Substitutions in a nanobody against an actinomycete N-acetyltransferase

Near the end of a helix in the target, an N-acetyltransferase family protein from Actinomycetota, a leucine stood out as a bulky hydrophobic side chain among small alanines and polar neighbors. The sequence used may be only one domain of the protein. All structures and binding effects described here were computed, and none was measured.

Target: MNREASDADLPAIVEIFNQLLATTTIEWTDEAHTVDGRRQWLHEHRERGDPVLVATDDAAQVVGVAAYGDFRDAKKWPGYRFTVEHSIHVRQDCWGRGVGRSLLEALVAQARLAGKHVMVGAIDEDNVGSIEFHRRLGFVEVARMPEIGFKHDRWLGLVLVQRTL

Starting nanobody: QVQLQESGGGLVQAGGSLRLSCAASGTISSILIYGWYRQAPGKEREFVATISRSGRTNYADSVKGRFTISRDNAKNTVYLQMNSLKPEDTAVYYCAVAAILSSDDDGVELYWGQGTQVTVSS

Here is the predicted structure of the unmutated complex.
């Protein structure tokens, strides 16, 4: 079940972010997320009118988090104001259950109705599964940038995908 | 199937107010977000405002501070309070929803109303 995130969801959100931070290349930082940091992040989305969604299982436990925001700072560069970038984090033991698809489709629908024109995704080039997932959902690969990131003592390539809304 | 019925349009003098309503009916499991759009003669349809199920709002720059979107989730109804109306607000106003139907799939579909005319005289 998808719904908007609340402050009560922050401990579960932080747990999901830190699980994925430790075990994947979904985020290119080593700094653990904190409840206070994610509260500020949630507050900033609320102020901009940008969504933060959670997915819950049958026991009402949070199993996924999705959001979008400006692709580039639209206050500084207003020409980007119709382009958003998404992020989706699904608890690892819940992968393969359609949680990511449901969350991304909800973000796409919200972005369309909010008058956005393009949604961008940024994916580790080695994450073939995520690249294929996005392609099935109507995203098209538009760039590859080799060796632009560094984590786990190795260089990482970035694939950019986008979907016109 | 979802049907959207707008009401509340009409003719008003500049500086006046109108309140639009839109009720969604049919087989609906959940509405994720409601929206208002408008299309002026000779122009493309443009975004006006959205409100999510939880009440989170977004507004076009041209209407911010003058228009207020609200909703009643129990009635599957969205409202647009339009204050300080200008001749430039003249358009057909459409409501839209992003909804999950009662199907087994979590797919999200967009539905549009037929529109209601708003005319602001100078």
């Amino acid at each position: 079940m998808n719904r908007e995130a609340s402050d009560a969801d922050l401990p579960a959100i932080v747990e999901i972010f830190n699980q994925l931070l430790a075990t994947t290349t979904i985020e290119w930082t080593d700094e653990a997320h904190t409840v206070d940091g994610r509260r500020q992040w949630l507050h900033e989305h609320r102020e901009r009118g940008d969504p933060v969604l959670v997915a819950t299982d049958d026991a009402a436990q949070v199993v996924g988090v999705a959001a979008y925001g400006d692709f580039r700072d639209a206050k500084k560069w207003p020409g980007y104001r119709f382009t958003v970038e998404h992020s989706i984090h699904v608890r690892q033991d819940c992968w393969g259950r359609g949680v990511g698809r449901s969350l991304l489709e909800a973000l796409v629908a919200q972005a369309r109705l909010a008058g956005k024109h393009v949604m961008v995704g940024a994916i580790d080039e080695d994450n073939v599964g995520s690249i294929e997932f996005h392609r099935r959902l109507g995203f098209v690969e538009v760039a590859r940038m080799p060796e632009i990131g560094f984590k786990h003592d190795r260089w990482l390539g970035l694939v950019l995908v986008q979907r016109t809304l | 199937q979802v049907q959207l019925q707008e009401s509340g349009g009409g003719l008003v003098q500049a500086g006046g107010s109108l309140r639009l309503s839109c009720a969604a009916s049919g087989t609906i499991s959940s509405i994720l977000i409601y929206g208002w759009y408008r299309q002026a003669p000779g122009k493309e349809r443009e975004f006006v405002a959205t409100i999510s199920r939880s009440g989170r709002t977004n507004y076009a720059d041209s209407v911010k501070g003058r228009f207020t979107i609200s909703r009643d989730n129990a009635k599957n109804t969205v409202y647009l309070q339009m204050n300080s109306l200008k001749p430039e607000d003249t358009a057909v106003y459409y409501c839209a929803v992003a909804a999950i139907l009662s199907s087994d799939d979590d797919g999200v579909e967009l539905y549009w109303g037929q529109g209601t005319q708003v005319t602001v005289s100078s």

Residues were numbered sequentially along each chain, without an antibody scheme. Every substitution was made in the binder, and each trial was compared with the current lead, initially the starting nanobody, which had no reliably modelled placement on the target.

Trial 1 combined S54->N in CDR2 with G107->R/L110->Y in CDR3, positions without dependable contacts. Computed binding went down. The variant's placement was also uncertain, leaving no structural explanation.

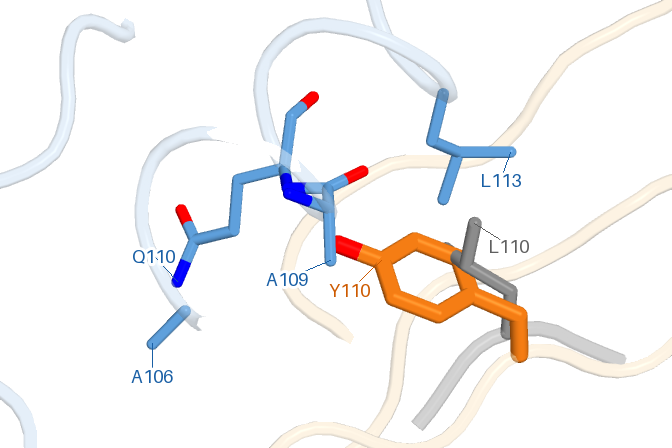
L110->Y near target A106, A109, Q110 and L113, with the old binder overlaid on the new pose (old side chain gray, new orange, target residues blue). These views use one predicted model apiece and draw its polar contacts as dashes; the text goes by what most predictions agree on, which may be fewer bonds.

Trial 2 spanned the three loops with I33->L/S54->I/A96->Q, again at residues with no known partners. Predicted affinity fell, and no trustworthy pose emerged to show why.

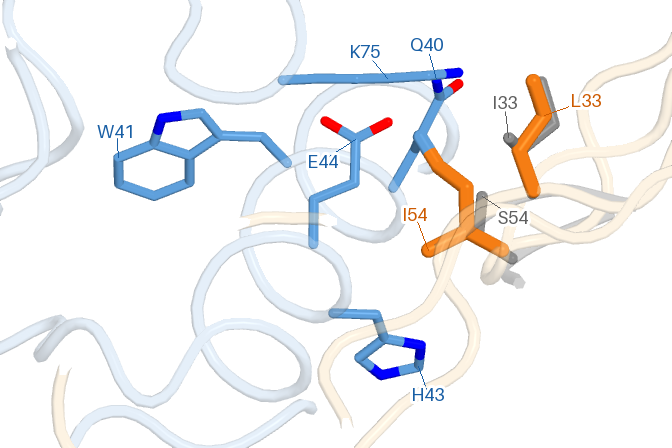
I33->L/S54->I near target Q40, W41, H43, E44 and K75, with the old binder overlaid on the new pose.

Trial 3 tested A98->P alone, at a CDR3 alanine with no assigned contacts. It was predicted to impair binding. Proline restricts the backbone and removes its amide hydrogen, but without a dependable pose that was only a possible cause.

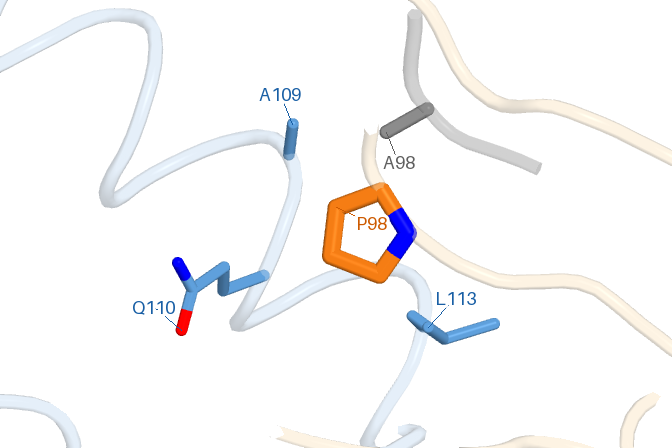
A98->P beside target A109, Q110 and L113.

In trial 4, R56->D/D106->T reversed a CDR2 charge and removed one from CDR3, where contacts were unknown. The modelled interaction got weaker, with no credible interface against which to judge either charge.

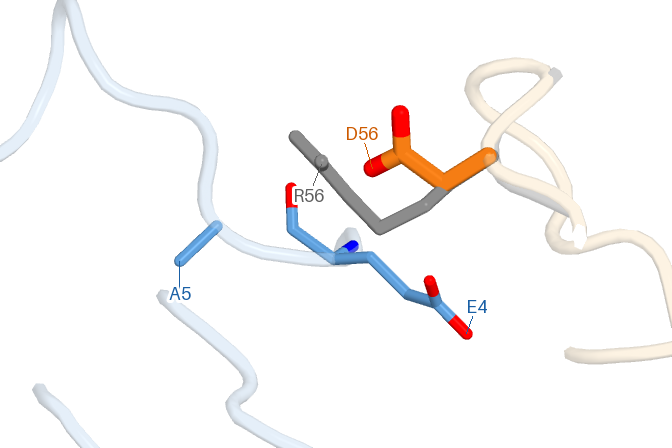
R56->D near target E4 and A5, with the old binder overlaid on the new pose.

Trial 5, S54->A/V97->T, took a hydroxyl from CDR2 and added one to CDR3, at residues lacking established partners. The result was a predicted loss, and the placement stayed unresolved.

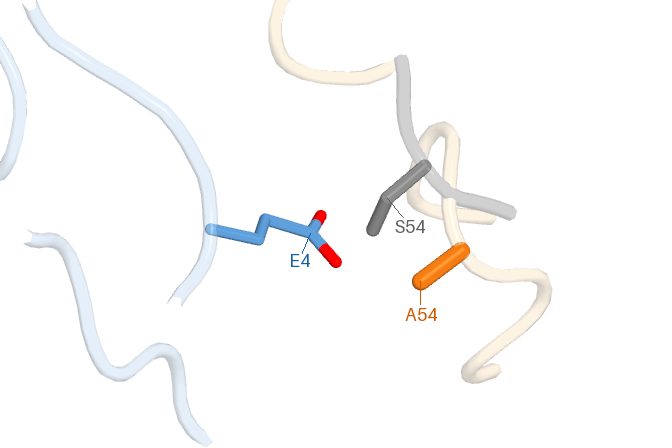
S54->A beside target E4.

Trial 6 revisited positions with undetermined contacts through S54->P/R56->S/V97->D. Predicted affinity dropped. The complex was too uncertain to separate the proline's effect from the changes in charge.

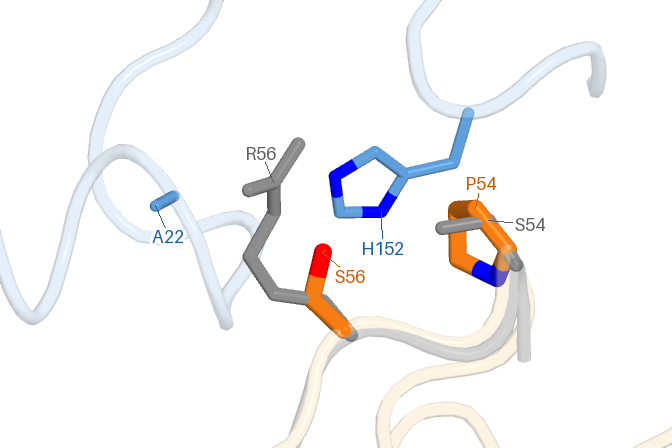
S54->P/R56->S near target A22 and H152, with the old binder overlaid on the new pose.

In trial 7, D105->R/L110->G reversed a charge and removed a hydrophobic side chain in CDR3, neither with a known partner. Computed binding declined, and no reliable contacts accounted for it.

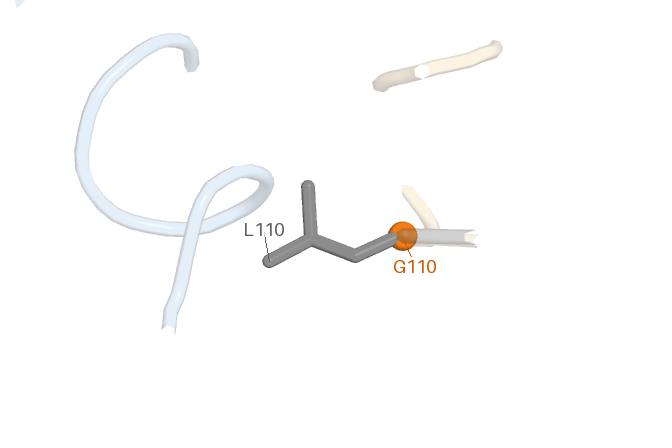
L110->G, with the old binder overlaid on the new pose and no target residue close enough to draw.

Trial 8 applied T50->M/R56->N to CDR2, whose contacts were still undefined. The pair was predicted to impair binding, and the nanobody again found no convincing position.

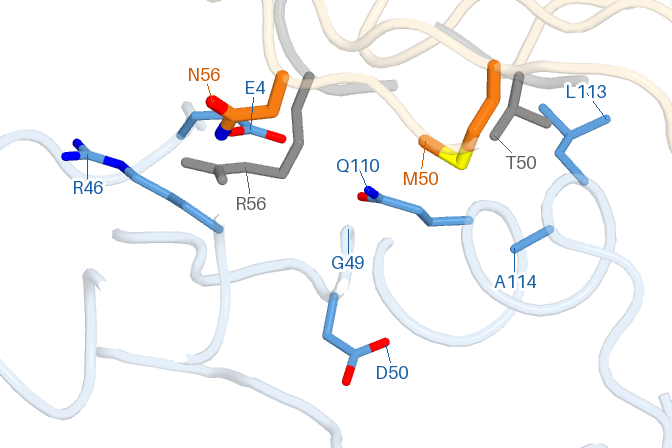
T50->M/R56->N among target residues including E4, R46, Q110 and L113.

Trial 9, D106->G, removed an acidic CDR3 side chain with no identified partner. The modelled interaction weakened. Extra loop flexibility might have been costly, but the uncertain pose could not confirm this.

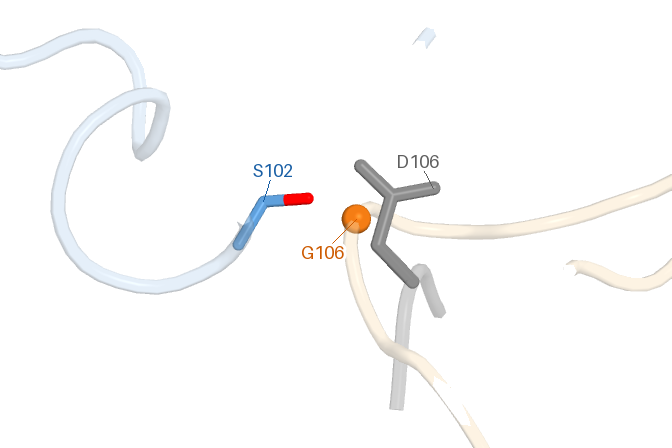
D106->G near target S102.

Trial 10 introduced S52->N/V97->L/D105->Q across CDR2 and CDR3, where the old contacts were unknown. It brought a predicted loss, unexplained by any dependable structure.

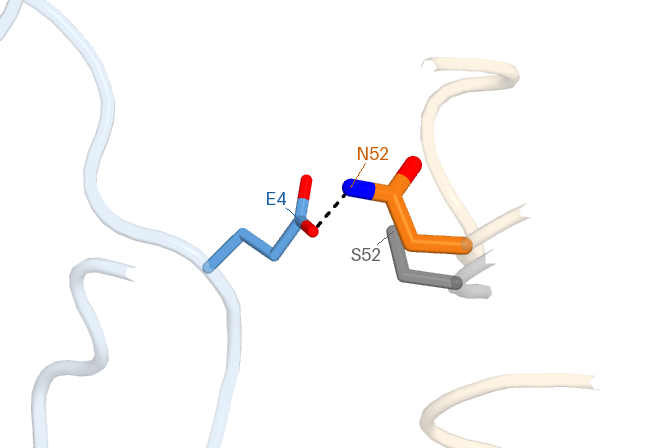
S52->N beside target E4.

Trial 11 changed CDR2 with S54->L/R56->Y/N58->K, replacing polar residues that had no assigned partners. Predicted affinity rose, and the variant became the current lead, now with a credible pose. Binder L54 lay against target E4 and hydrogen-bonded to it through its own backbone. Y56 both packed against and hydrogen-bonded to target R46, while K58 bonded to the backbone of target R48. Tyrosine plausibly suited R46 because it offered a flat ring and a hydroxyl without arginine's repelling charge, though no substitution could be credited individually.

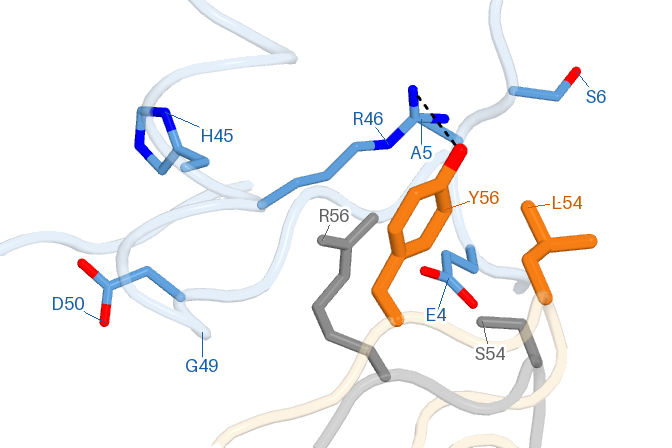
S54->L/R56->Y among target residues including E4, S6, R46 and D50.

Trial 12 tested S52->K/L110->A. Binder S52 had hydrogen-bonded to target E4, and binder L110 had rested against target A109, R112 and L113. Computed binding went down sharply, and the pose became unreliable. Lysine may have been too long to replace serine's close hydrogen bond despite its complementary charge, while alanine offered much less surface to the helix.

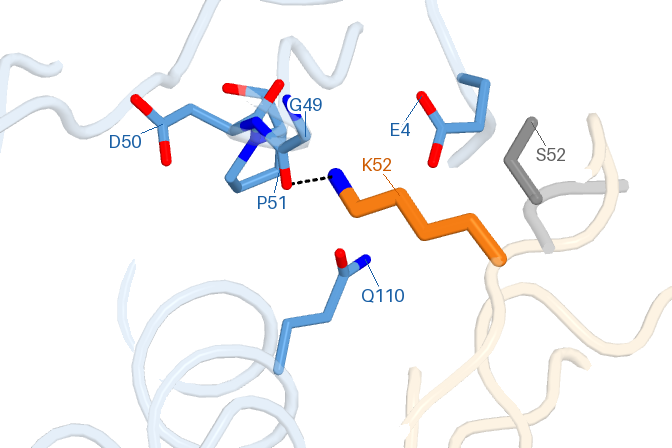
S52->K among target E4, G49, D50, P51 and Q110.

Trial 13 made L32->Y/L54->N/L110->E. Binder L32, in CDR1, had touched target R3, L54 had engaged target E4, and L110 had covered the helix around target L113. The modelled interaction got much weaker, leaving no dependable contacts. Replacing these leucines with more polar residues probably sacrificed nonpolar packing, although their separate contributions were unknown.

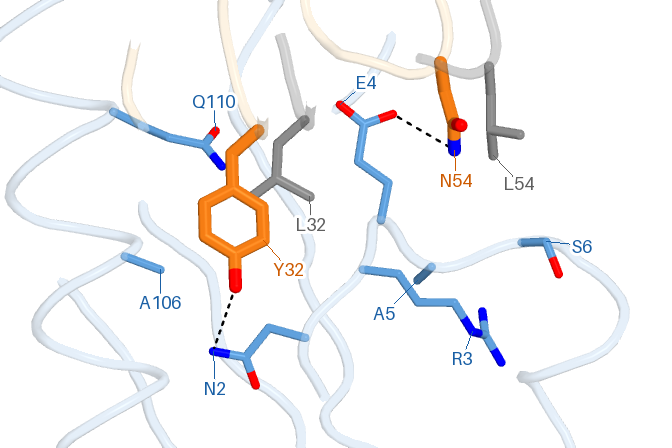
L32->Y/L54->N near target residues including N2, R3, E4 and S6.

Trial 14 made the single substitution A98->V, at a CDR3 alanine that had only grazed target L113. It gave a large predicted gain and became the current lead. V98 nestled against target A109, Q110 and L113, suggesting that its compact branched side chain filled space alanine had left empty. This apparently outweighed the loss of packing between binder L110 and target A109, and between binder W112 and target L113.

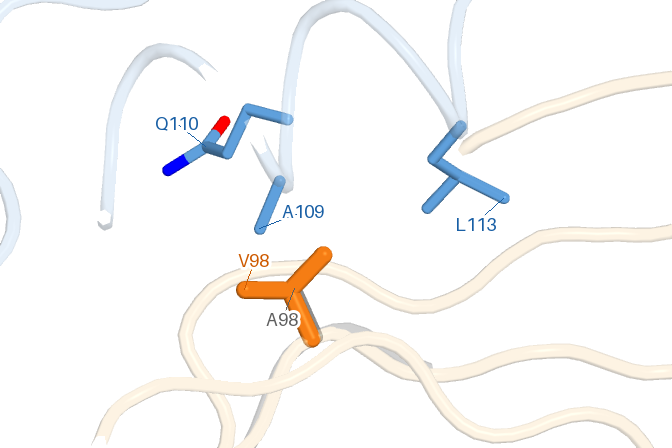
A98->V beside target A109, Q110 and L113.

Trial 15 combined I33->L/A96->D/V108->I. Binder I33 had lain against target Q110 and L113, A96 had brushed L113, and V108 had touched target A106. Predicted affinity fell steeply, and the pose could no longer be trusted. Aspartate beside a hydrophobic leucine was a likely liability, since burying a charge costs its hydration, but the subtler shape changes could also have contributed.

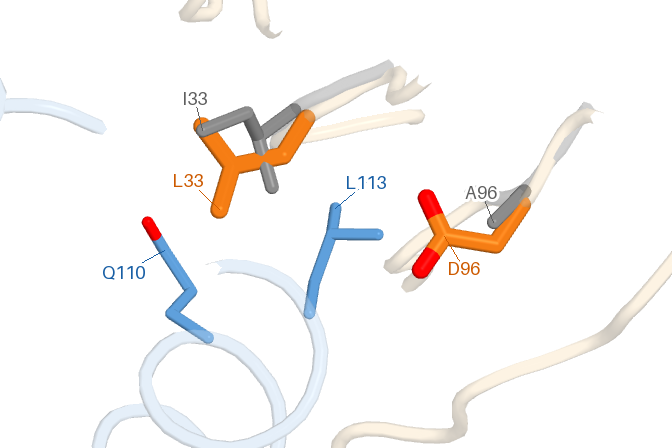
I33->L/A96->D near target Q110 and L113, with the variant overlaid on the earlier design's pose.

Trial 16 introduced G35->Q/T50->I/Y56->P. Binder G35 had made glancing contact with target L113, T50 had packed against it, and Y56 had held target R46. The set was predicted to impair binding severely, and no reliable placement remained. Proline could supply neither tyrosine's aromatic face nor its hydroxyl, and the larger residues at 35 and 50 may have crowded L113.

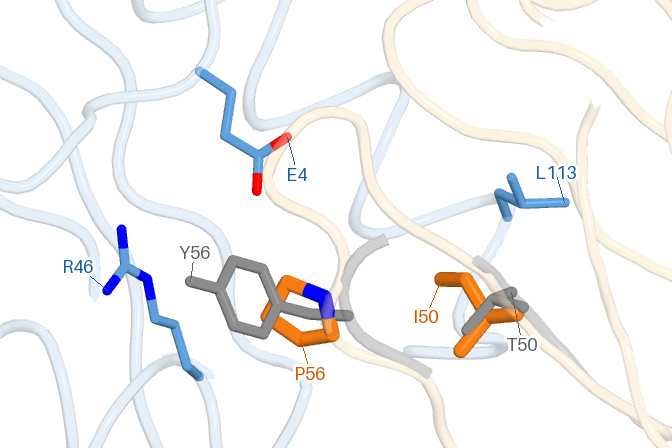
T50->I/Y56->P near target E4, R46 and L113, with the variant overlaid on the earlier design's pose.

Trial 17 paired I33->R/R53->E. Binder I33 had packed against target Q110 and L113, while R53 had used its backbone to bond to target E4. Computed binding went up, making this the current lead. R33 kept the L113 contact and hydrogen-bonded to Q110, a role suited to arginine's nonpolar stem and polar tip. E53 retained the backbone bond and added one to E4's backbone, though it brought like charges close together. Binder K58 gained packing against target R48 and A96 against L113, while T50 lost its L113 packing. The added hydrogen bonds may have outweighed the repulsion, but neither substitution was tested alone.

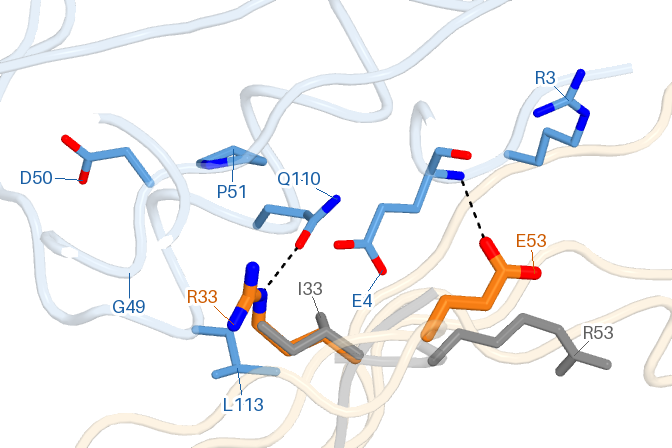
I33->R/R53->E among target residues including R3, E4, Q110 and L113.

Trial 18 tested V97->A/V98->F in CDR3. Binder V97 had only skimmed target L113, whereas V98 had fitted against A109, Q110 and L113. The predicted loss was large, with no credible pose left. Phenylalanine may have overfilled the space that suited valine, though shortening residue 97 could also have unsettled the loop.

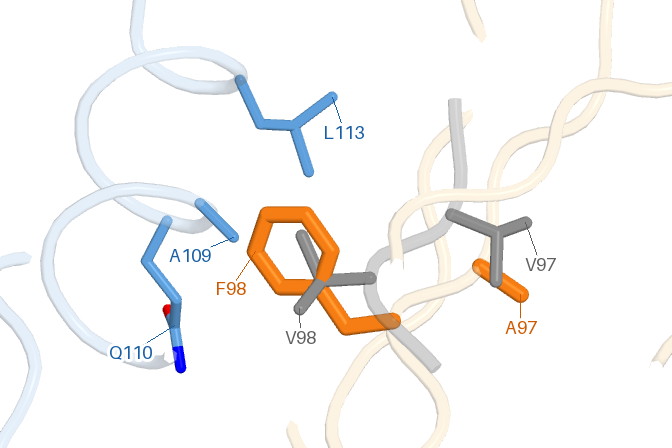
V97->A/V98->F beside target A109, Q110 and L113.

The best design overall came from trial 17 and carried I33->R/R53->E/S54->L/R56->Y/N58->K/A98->V. Its predicted binding was far stronger than the starting nanobody's, and its interface was modelled with confidence.

Final nanobody: QVQLQESGGGLVQAGGSLRLSCAASGTISSILRYGWYRQAPGKEREFVATISELGYTKYADSVKGRFTISRDNAKNTVYLQMNSLKPEDTAVYYCAVVAILSSDDDGVELYWGQGTQVTVSS

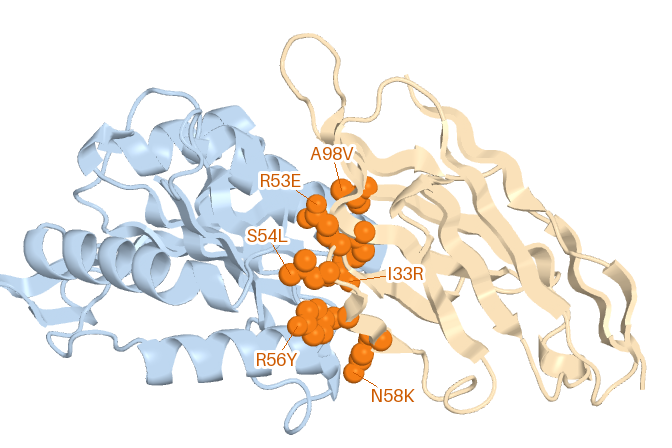
The whole final complex, with the target pale blue, the binder pale orange and side chains that differ from the start shown as orange spheres.

The predictions favored a binder that enclosed target L113 with nonpolar surface from A96, V98, L110 and the stem of R33. Framework Y37 also packed there and hydrogen-bonded to the backbone of target L113 and G115, while binder V108 met target A106. The clearest preference was for a compact hydrophobic residue at binder position 98, where valine alone gave a large computed gain.

Around that patch, the predictions favored hydrogen bonding combined with packing: a long donor at binder 33 for target Q110, tyrosine at 56 for R46, and lysine at 58 alongside R48. Target E4 was served by a small hydroxyl at binder 52 and the backbone of 53 and 54, while binder L32, L54 and I100 covered target R3, S6 and N2, respectively. The changes to avoid, inferred from combined substitutions, were extra bulk or acidic groups close to target L113, a long side chain at binder 52, and loss of binder L110's packing or Y56's ring and hydroxyl.